Side-chain preferences of a minibinder against a bacterial MPN domain-containing protein

A loop tryptophan, presenting its broad indole ring beside a short helix, is the most distinctive residue of the site considered here on a bacterial MPN domain-containing protein. The binder is a 69-residue minibinder, and each round mutates the best design so far. All structures and binding effects described are computed, and none has been measured.

The target sequence is: MVVEISKHALEGMKEHAERGYPDEVCGVMMGDGGVVSEFAECRNLNTERAHDRYELDPLSFNSADTAAREKNLNIVGIYHSHPDHPARPSETDRVRAWGGWGYLIMSIEKGSLKDSTLWYLNEETGQFERADFSVRD

The starting binder sequence is: MREVIRKFLEEQKGKEPMTPLELFRELIKVVKKYFKEKGLEEEFKKNLGEILYIIWSMMEEFNQELRSQ

Predicted starting complex, target first:
């Protein structure tokens, strides 16, 4: 499970999410050994402003996986933003979630990051469970 | 192509679950092999984006089917 997110990765994801406001953005977290040290932006194919879903572009994902492998990292989760909504998973997020990946949700209120939360699907209950993480240089 | 993907996904039922990354990578290999066996390597390359979209969509459907049981 993710237990640390580097400042570099968090700042990069924050910048992506703030730049995308008021649109929802998404991308991948890349890491090793429970530490997220890199990220990659993915195209959100959803052109509508539905606050409870995003459509991650599989071509972006494949390119990100290639880049991660070149750095000896793995995609360990997904991040996405909630423009003007809390950093909590929607029902759509829950239904579409994969076990084993971390889901970082970033609340962007009026263009600024207000909160970021990490979630894992409990495969026995089908519910998201919040996970703690630290930020390290 | 979809039938090959569907057959692979059905074969995963009852086995140790793959991570989504592992499943995505394996399905790409399966589809690439399918095109190669038909002499269509260039069509695979030309249509990679659409192929990946189909793989991803069918993976999501599979995941949702398993979780609804």
């Amino acid at each position: 499970m993710v237990v640390e997110i580097s400042k570099h990765a968090l700042e990069g994801m924050k910048e992506h999410a703030e730049r995308g406001y008021p649109d929802e953005v998404c991308g991948v977290m890349m890491g090793d050994g429970g530490v997220v040290s890199e990220f990659a932006e993915c195209r959100n194919l959803n052109t509508e402003r539905a606050h409870d879903r995003y459509e991650l572009d599989p071509l972006s994902f494949n390119s990100a996986d290639t880049a991660a492998r070149e750095k000896n990292l793995n995609i360990v989760g997904i991040y996405h933003s909630h423009p003007d909504h809390p950093a909590r998973p929607s029902e759509t997020d829950r239904v579409r979630a994969w076990g084993g990946w971390g889901y970082l949700i970033m609340s962007i209120e009026k263009g600024s990051l207000k909160d970021s939360t990490l979630w894992y699907l409990n495969e026995e209950t089908g519910q998201f469970e919040r996970a703690d993480f630290s930020v390290r240089d | 192509m979809r039938e090959v993907i569907r057959k692979f996904l059905e074969e995963q039922k009852g086995k140790e679950p793959m991570t989504p990354l592992e499943l995505f990578r394996e399905l790409i290999k399966v589809v690439k092999k399918y095109f190669k066996e038909k002499g269509l390597e260039e069509e695979f390359k030309k249509n990679l984006g659409e192929i990946l979209y189909i793989i991803w969509s069918m993976m999501e459907e599979f995941n949702q089917e398993l979780r609804s049981q």

The tryptophan is target W98, surrounded by P20 and L23 from the binder's second helix and M59 and N63 from its third. Binder L21, F24, L52, Y53 and W56 cover a largely nonpolar patch around target P58 and F61. Binder R25 and E60 form salt bridges with target D65 and R96, respectively, while binder N63 and R67 hydrogen-bond to the target backbone just before W98.

In round 1, F24M+R25Y in the second helix is predicted to weaken binding greatly. The original phenylalanine rests against target F61 and N62, and the arginine pairs with D65. The variant cannot be placed reliably, so its contacts are unknown. Losing the aromatic fit, the salt bridge or both could be responsible, and the starting design is retained.

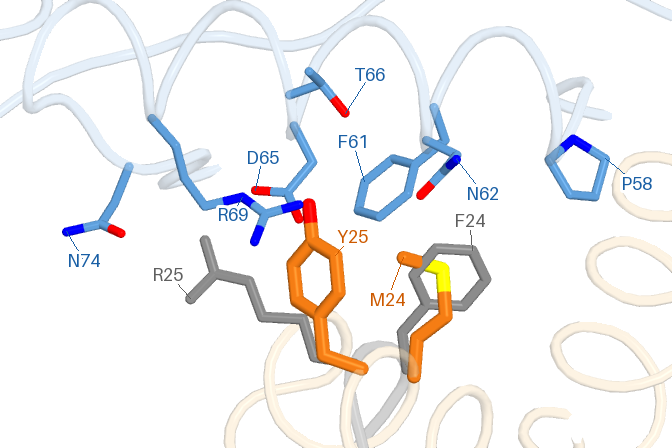
F24M+R25Y is overlaid on the earlier pose near target F61, N62, D65 and R69, with old side chains gray, new ones orange and target residues blue. Dashes in these pictures mark polar contacts in a single prediction; only those that persist from model to model count as bonds in the text.

Round 2 tries L23K+N63H, which underperforms badly in silico. Histidine preserves the asparagine's hydrogen bond to the target A97 backbone and its contact with W98, whereas lysine gives up the leucine's contact with W98. This points toward position 23, although the pair does not separate the two effects.

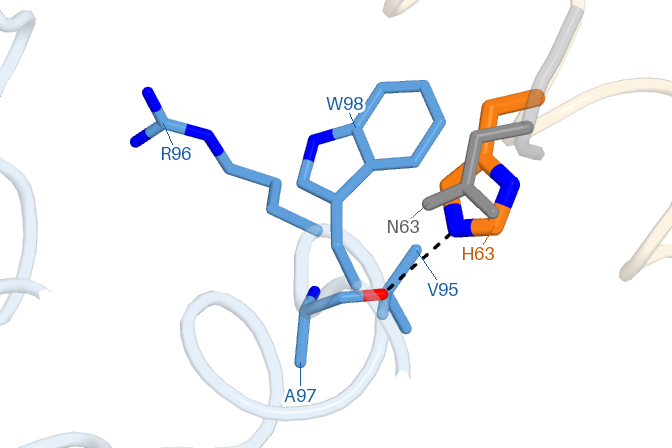
N63H is shown with target V95, R96, A97 and W98.

The L21M+M59R variant of round 3 is expected to be a much weaker binder. Methionine at 21 keeps target F61 and D65 and also reaches I75 and W101, while arginine at 59 still lies against W98. Elsewhere, binder R25 and Y53 lose contact with target R69 and L45, respectively. Crowding or a partly buried charge may outweigh the added contacts.

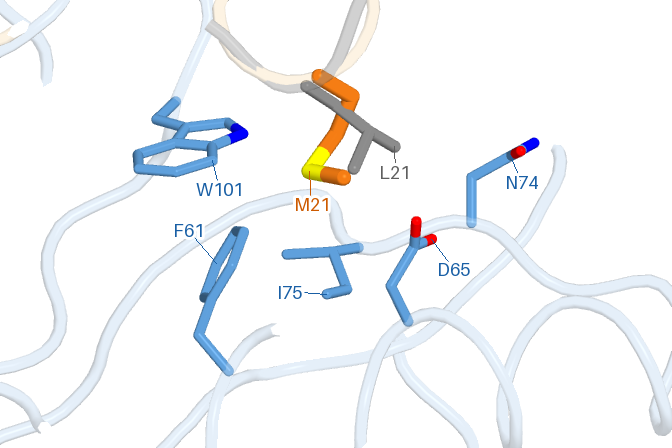
L21M is shown with target F61, D65, I75 and W101.

In round 4, Q64H in the third helix leaves predicted affinity about the same and is not adopted. Glutamine leans on target V95, which histidine only grazes, suggesting that this contact contributes little.

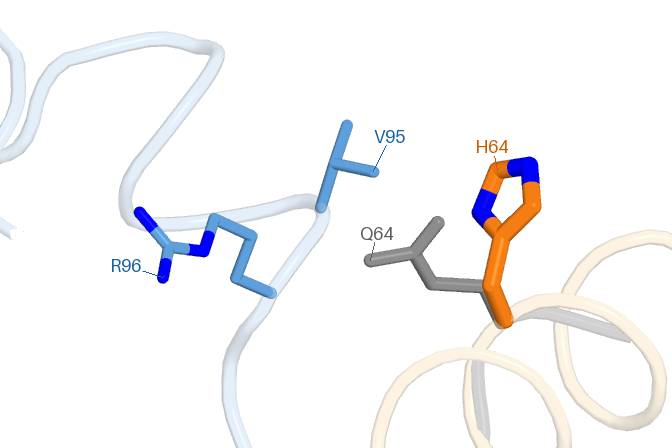
Q64H appears beside target V95 and R96.

With N63Q in round 5, predicted affinity decreases. Glutamine still touches target W98 but loses the hydrogen bond to the A97 backbone. Binder L23 also parts from W98, and binder R67 loses its bond to the target R94 backbone. The extra methylene probably carries the amide beyond its favorable position and disturbs its neighbors.

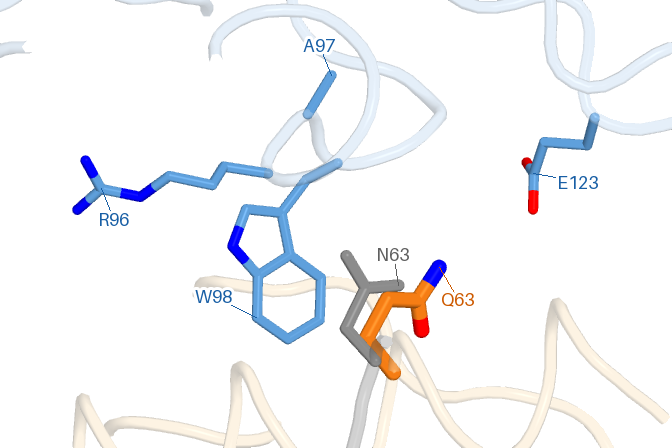
N63Q is shown with target R96, A97, W98 and E123.

Round 6 introduces P20N+F24Y, and the variant is predicted to bind far more weakly. Proline touches target W98 and W101, but asparagine reaches only W98. Tyrosine stays against target F61 and hydrogen-bonds to N62. Binder W56 gains contact with W98, while binder L21, L23 and Y53 lose contacts. The new interactions apparently cannot repay the disrupted packing, though neither mutation can be blamed alone.

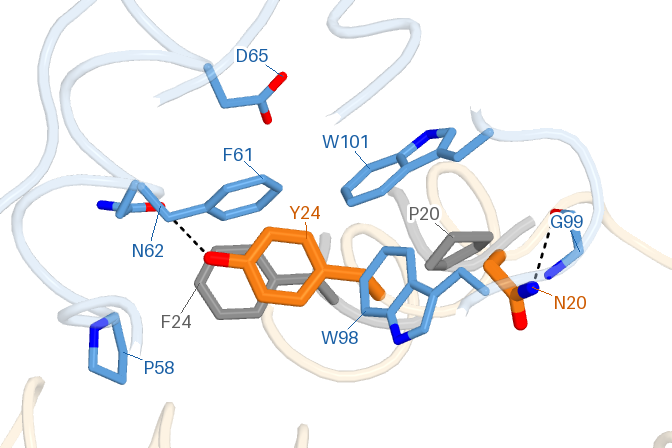
P20N+F24Y is shown with target F61, N62, W98 and W101.

In round 7, L21I+R67E lowers predicted affinity sharply. Isoleucine retains the leucine's contacts with target F61 and D65. Glutamate forfeits the arginine's hydrogen bonds to the backbone of target R94, V95 and A97, along with its contacts with V95 and L121, and sits near the negative E123. Position 67 is the likelier cause, since a carboxylate cannot donate hydrogen bonds to backbone carbonyls.

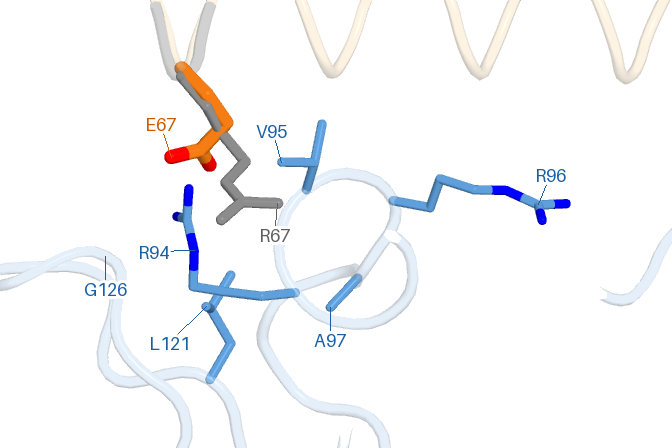
R67E is shown with target R94, V95, A97 and L121.

Round 8 combines S57E+R67K in the third helix, with essentially no change in predicted affinity. Neither residue at binder position 57 engages the target consistently. Lysine keeps the backbone bonds to target R94, V95 and A97 without the arginine's contacts with V95 and L121, suggesting that the bonds matter more. The starting design remains the best design so far.

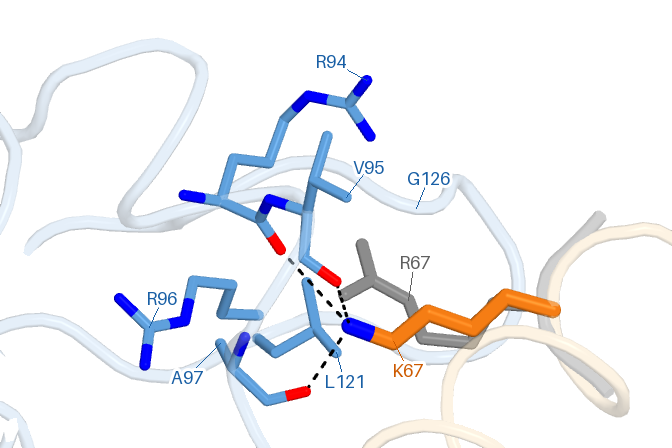
R67K appears beside target R94, V95, A97 and L121.

In round 9, F62Y in the third helix is predicted to strengthen binding. Neither ring makes a persistent target contact, and the only other change is that binder W56 loses touch with target W101. The contacts therefore do not explain the gain. F62Y is carried forward.

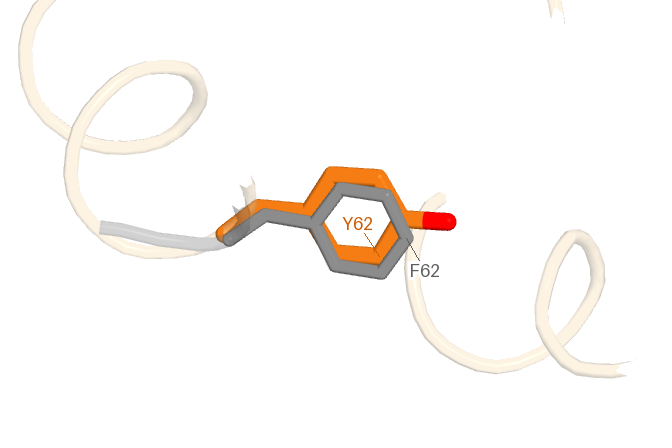
F62Y is shown with no target residue near enough to draw.

Round 10 tests Y53W, which performs about as well in silico as the F62Y design and is not kept. Tyrosine spans target L45 and P58 from the third helix, whereas tryptophan touches only P58. The larger ring offers no evident advantage.

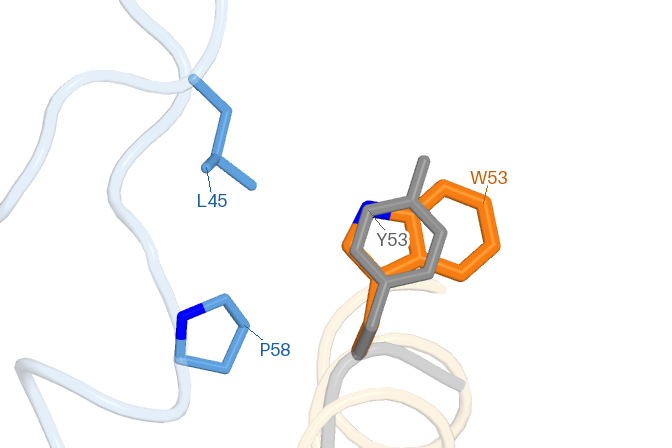
Y53W is shown with target L45 and P58.

The L23Q variant of round 11 is predicted to bind much more weakly. Leucine lies against target W98, while glutamine finds no lasting partner, and binder R67 also loses its nonpolar contact with target V95. Consistent with the lysine variant of round 2, this single mutation suggests that position 23 needs a hydrophobic side chain beside the indole.

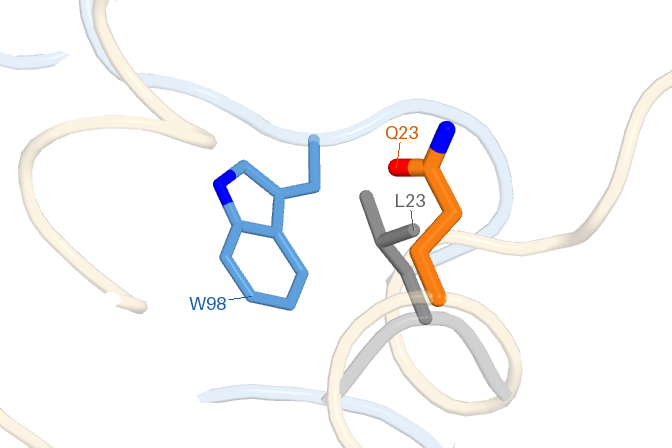
L23Q appears beside target W98.

In round 12, L21F+Q64K underperforms by a wide margin in silico. Phenylalanine adds target I75 to the contacts with F61 and D65, but binder R25 no longer rests against target R69. Lysine loses the glutamine's faint contacts with target V95 and R96. Since position 64 tolerates histidine, excess bulk at 21 is a plausible but unproven cause.

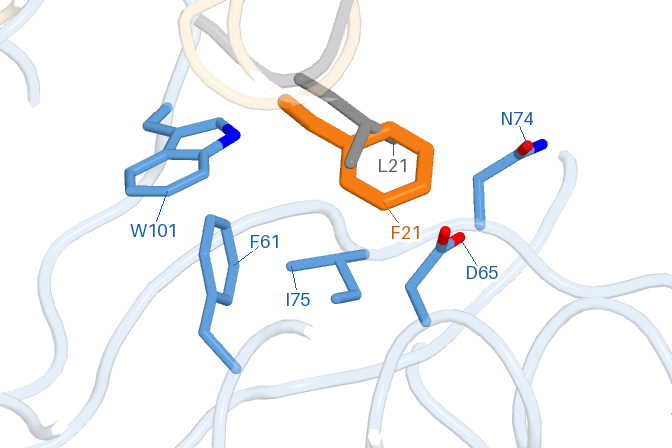
L21F is shown with target F61, D65 and I75.

Round 13 places L52D in the third helix, and predicted affinity decreases. Leucine covers target P58, L59 and N62. Aspartate loses L59, though it keeps the others and hydrogen-bonds to N62, and new contacts form elsewhere with target N74 and W101. Stripping water from a carboxylate on this largely nonpolar surface probably costs more than these additions return.

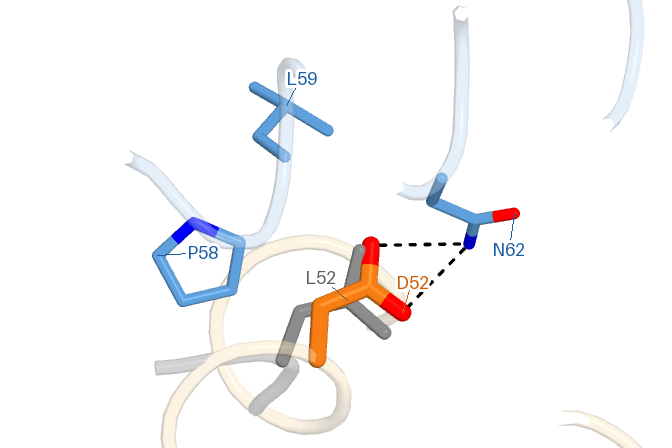
L52D is shown with target P58, L59 and N62.

With E60K in round 14, predicted affinity is about unchanged, and the mutation is set aside. Glutamate, in the third helix, forms a salt bridge with target R96 but lies near the like-charged E55. Lysine pairs with E55 instead. With target neighbors of both signs, reversing the charge seems merely to exchange partners.

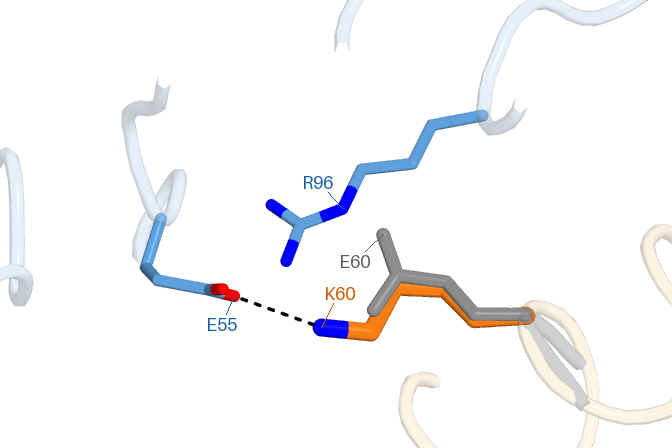
E60K appears with target E55 and R96.

The F24Y+I28A variant of round 15 is expected to be a weaker binder. Tyrosine retains target F61 and N62 and adds a hydrogen bond to N62, while alanine, a helical turn away, removes the isoleucine's marginal contact there. Contacts with target N74 and W101 appear, but binder L21 and Y53 lose target D65 and L45, as in round 6. The hydroxyl may shift the fit, although F24Y is never tested alone.

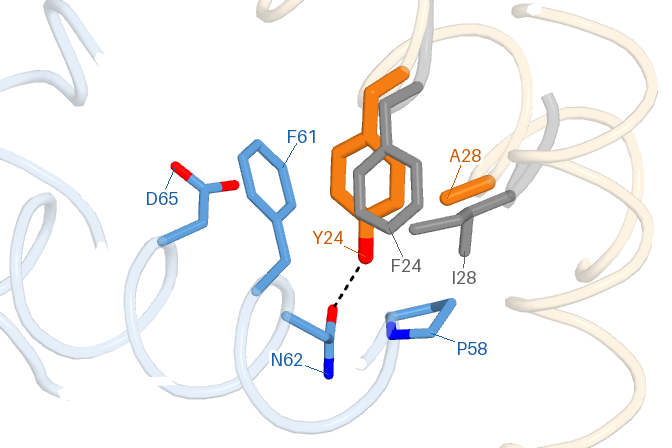
F24Y+I28A is shown with target P58, F61, N62 and D65.

In round 16, L21K+R67F is predicted to weaken binding severely. Lysine stays against target D65 and hydrogen-bonds to N74 but abandons F61. Phenylalanine touches only target L121, losing the arginine's backbone bonds to R94, V95, A97 and, in this background, G126. As in round 7, removing the donor at 67 probably contributes, but the charge at 21 may also be costly.

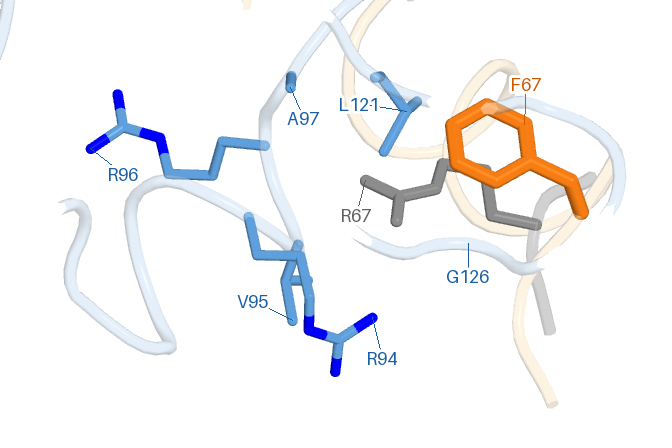
R67F is shown with target R94, V95, A97, L121 and G126.

Round 17 tries L21V+E60Q, and the variant is predicted to bind more tightly. The smaller valine contacts target I75 in place of F61 and D65. Glutamine exchanges the salt bridge to target R96 for hydrogen bonds to the R96 backbone and to W98, and removes the negative charge near E55. Either change could account for the gain, and both join F62Y in the best design so far.

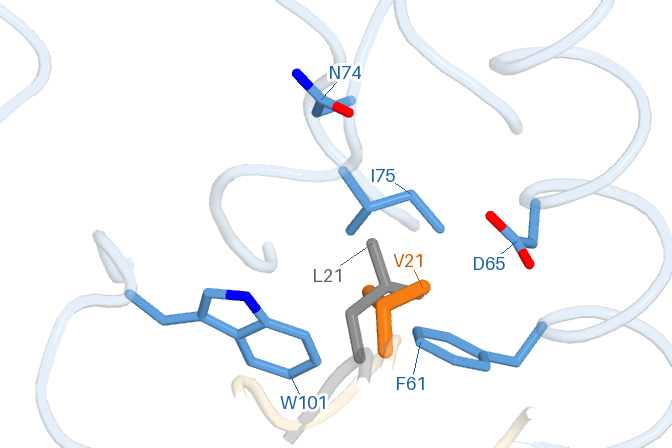
L21V is shown with target F61, D65 and I75.

In round 18, R67K alone leaves predicted affinity much as it is and is not adopted. Lysine again preserves the bonds to the target R94, V95 and A97 backbone while shedding the nonpolar contacts with V95 and L121. This supports the inference that hydrogen-bond donation is the position's main role.

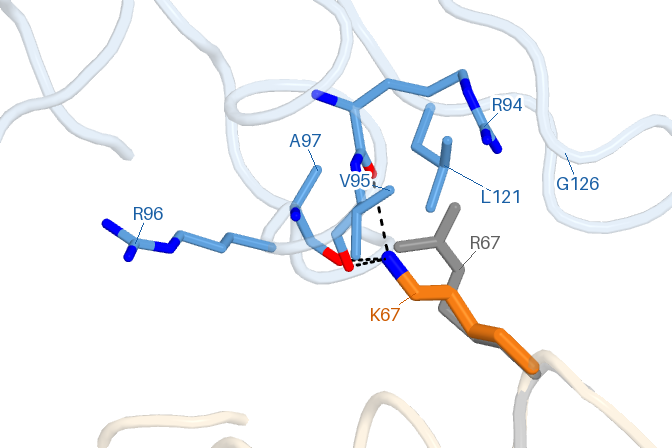
R67K is shown with target R94, V95, A97 and L121.

Round 19 tests L52F, which performs on a par with the best design so far in silico and is not kept. Phenylalanine covers target P58, L59 and N62 as leucine does, although binder Y53 loses contact with P58. Taken with the aspartate variant, this suggests that nonpolar character matters more here than exact shape.

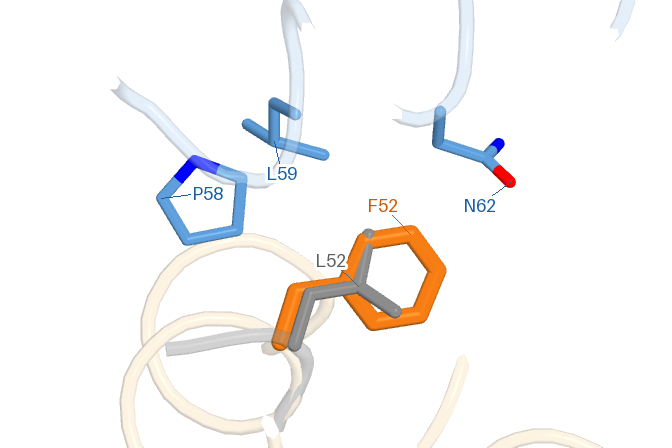
L52F appears beside target P58, L59 and N62.

The best design overall carries L21V+E60Q+F62Y. Its interface is modelled with confidence, and it is predicted to bind more tightly than the starting design.

Its sequence is: MREVIRKFLEEQKGKEPMTPVELFRELIKVVKKYFKEKGLEEEFKKNLGEILYIIWSMMQEYNQELRSQ

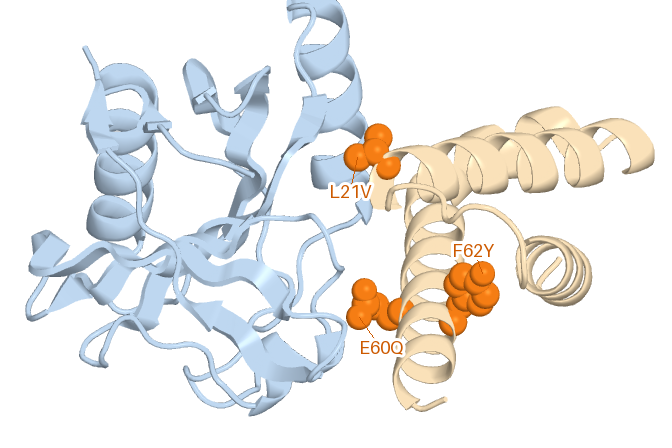
The final complex is shown with the target pale blue, the binder pale orange and the side chains of L21V+E60Q+F62Y as orange spheres.

For this target, the predictions favor a binder that encloses W98 in nonpolar side chains and hydrogen-bonds to the adjacent backbone. Binder P20, L23 and M59 provide the enclosure, with the clearest evidence for leucine at 23. The backbone is best served by the short amide of asparagine at 63 and a long cationic donor, arginine or lysine, at 67. Around target P58 and F61, the favored design keeps binder F24, Y53 and W56, with binder R25 paired to target D65. Position 52 accepts leucine or phenylalanine, and 53 accepts tyrosine or tryptophan. Valine at 21 and glutamine at 60 are favored as a pair, and tyrosine at 62 is favored for reasons the contacts do not reveal.

The predictions disfavor a polar residue at binder position 23, a carboxylate at 52 and a longer amide at 63. On the less direct evidence of paired mutations, they also argue against removing the donor at 67, placing a long or bulky residue at 21, or replacing F24. An added contact or hydrogen bond is not by itself a sign of higher predicted affinity, particularly when it comes at the expense of existing nonpolar packing.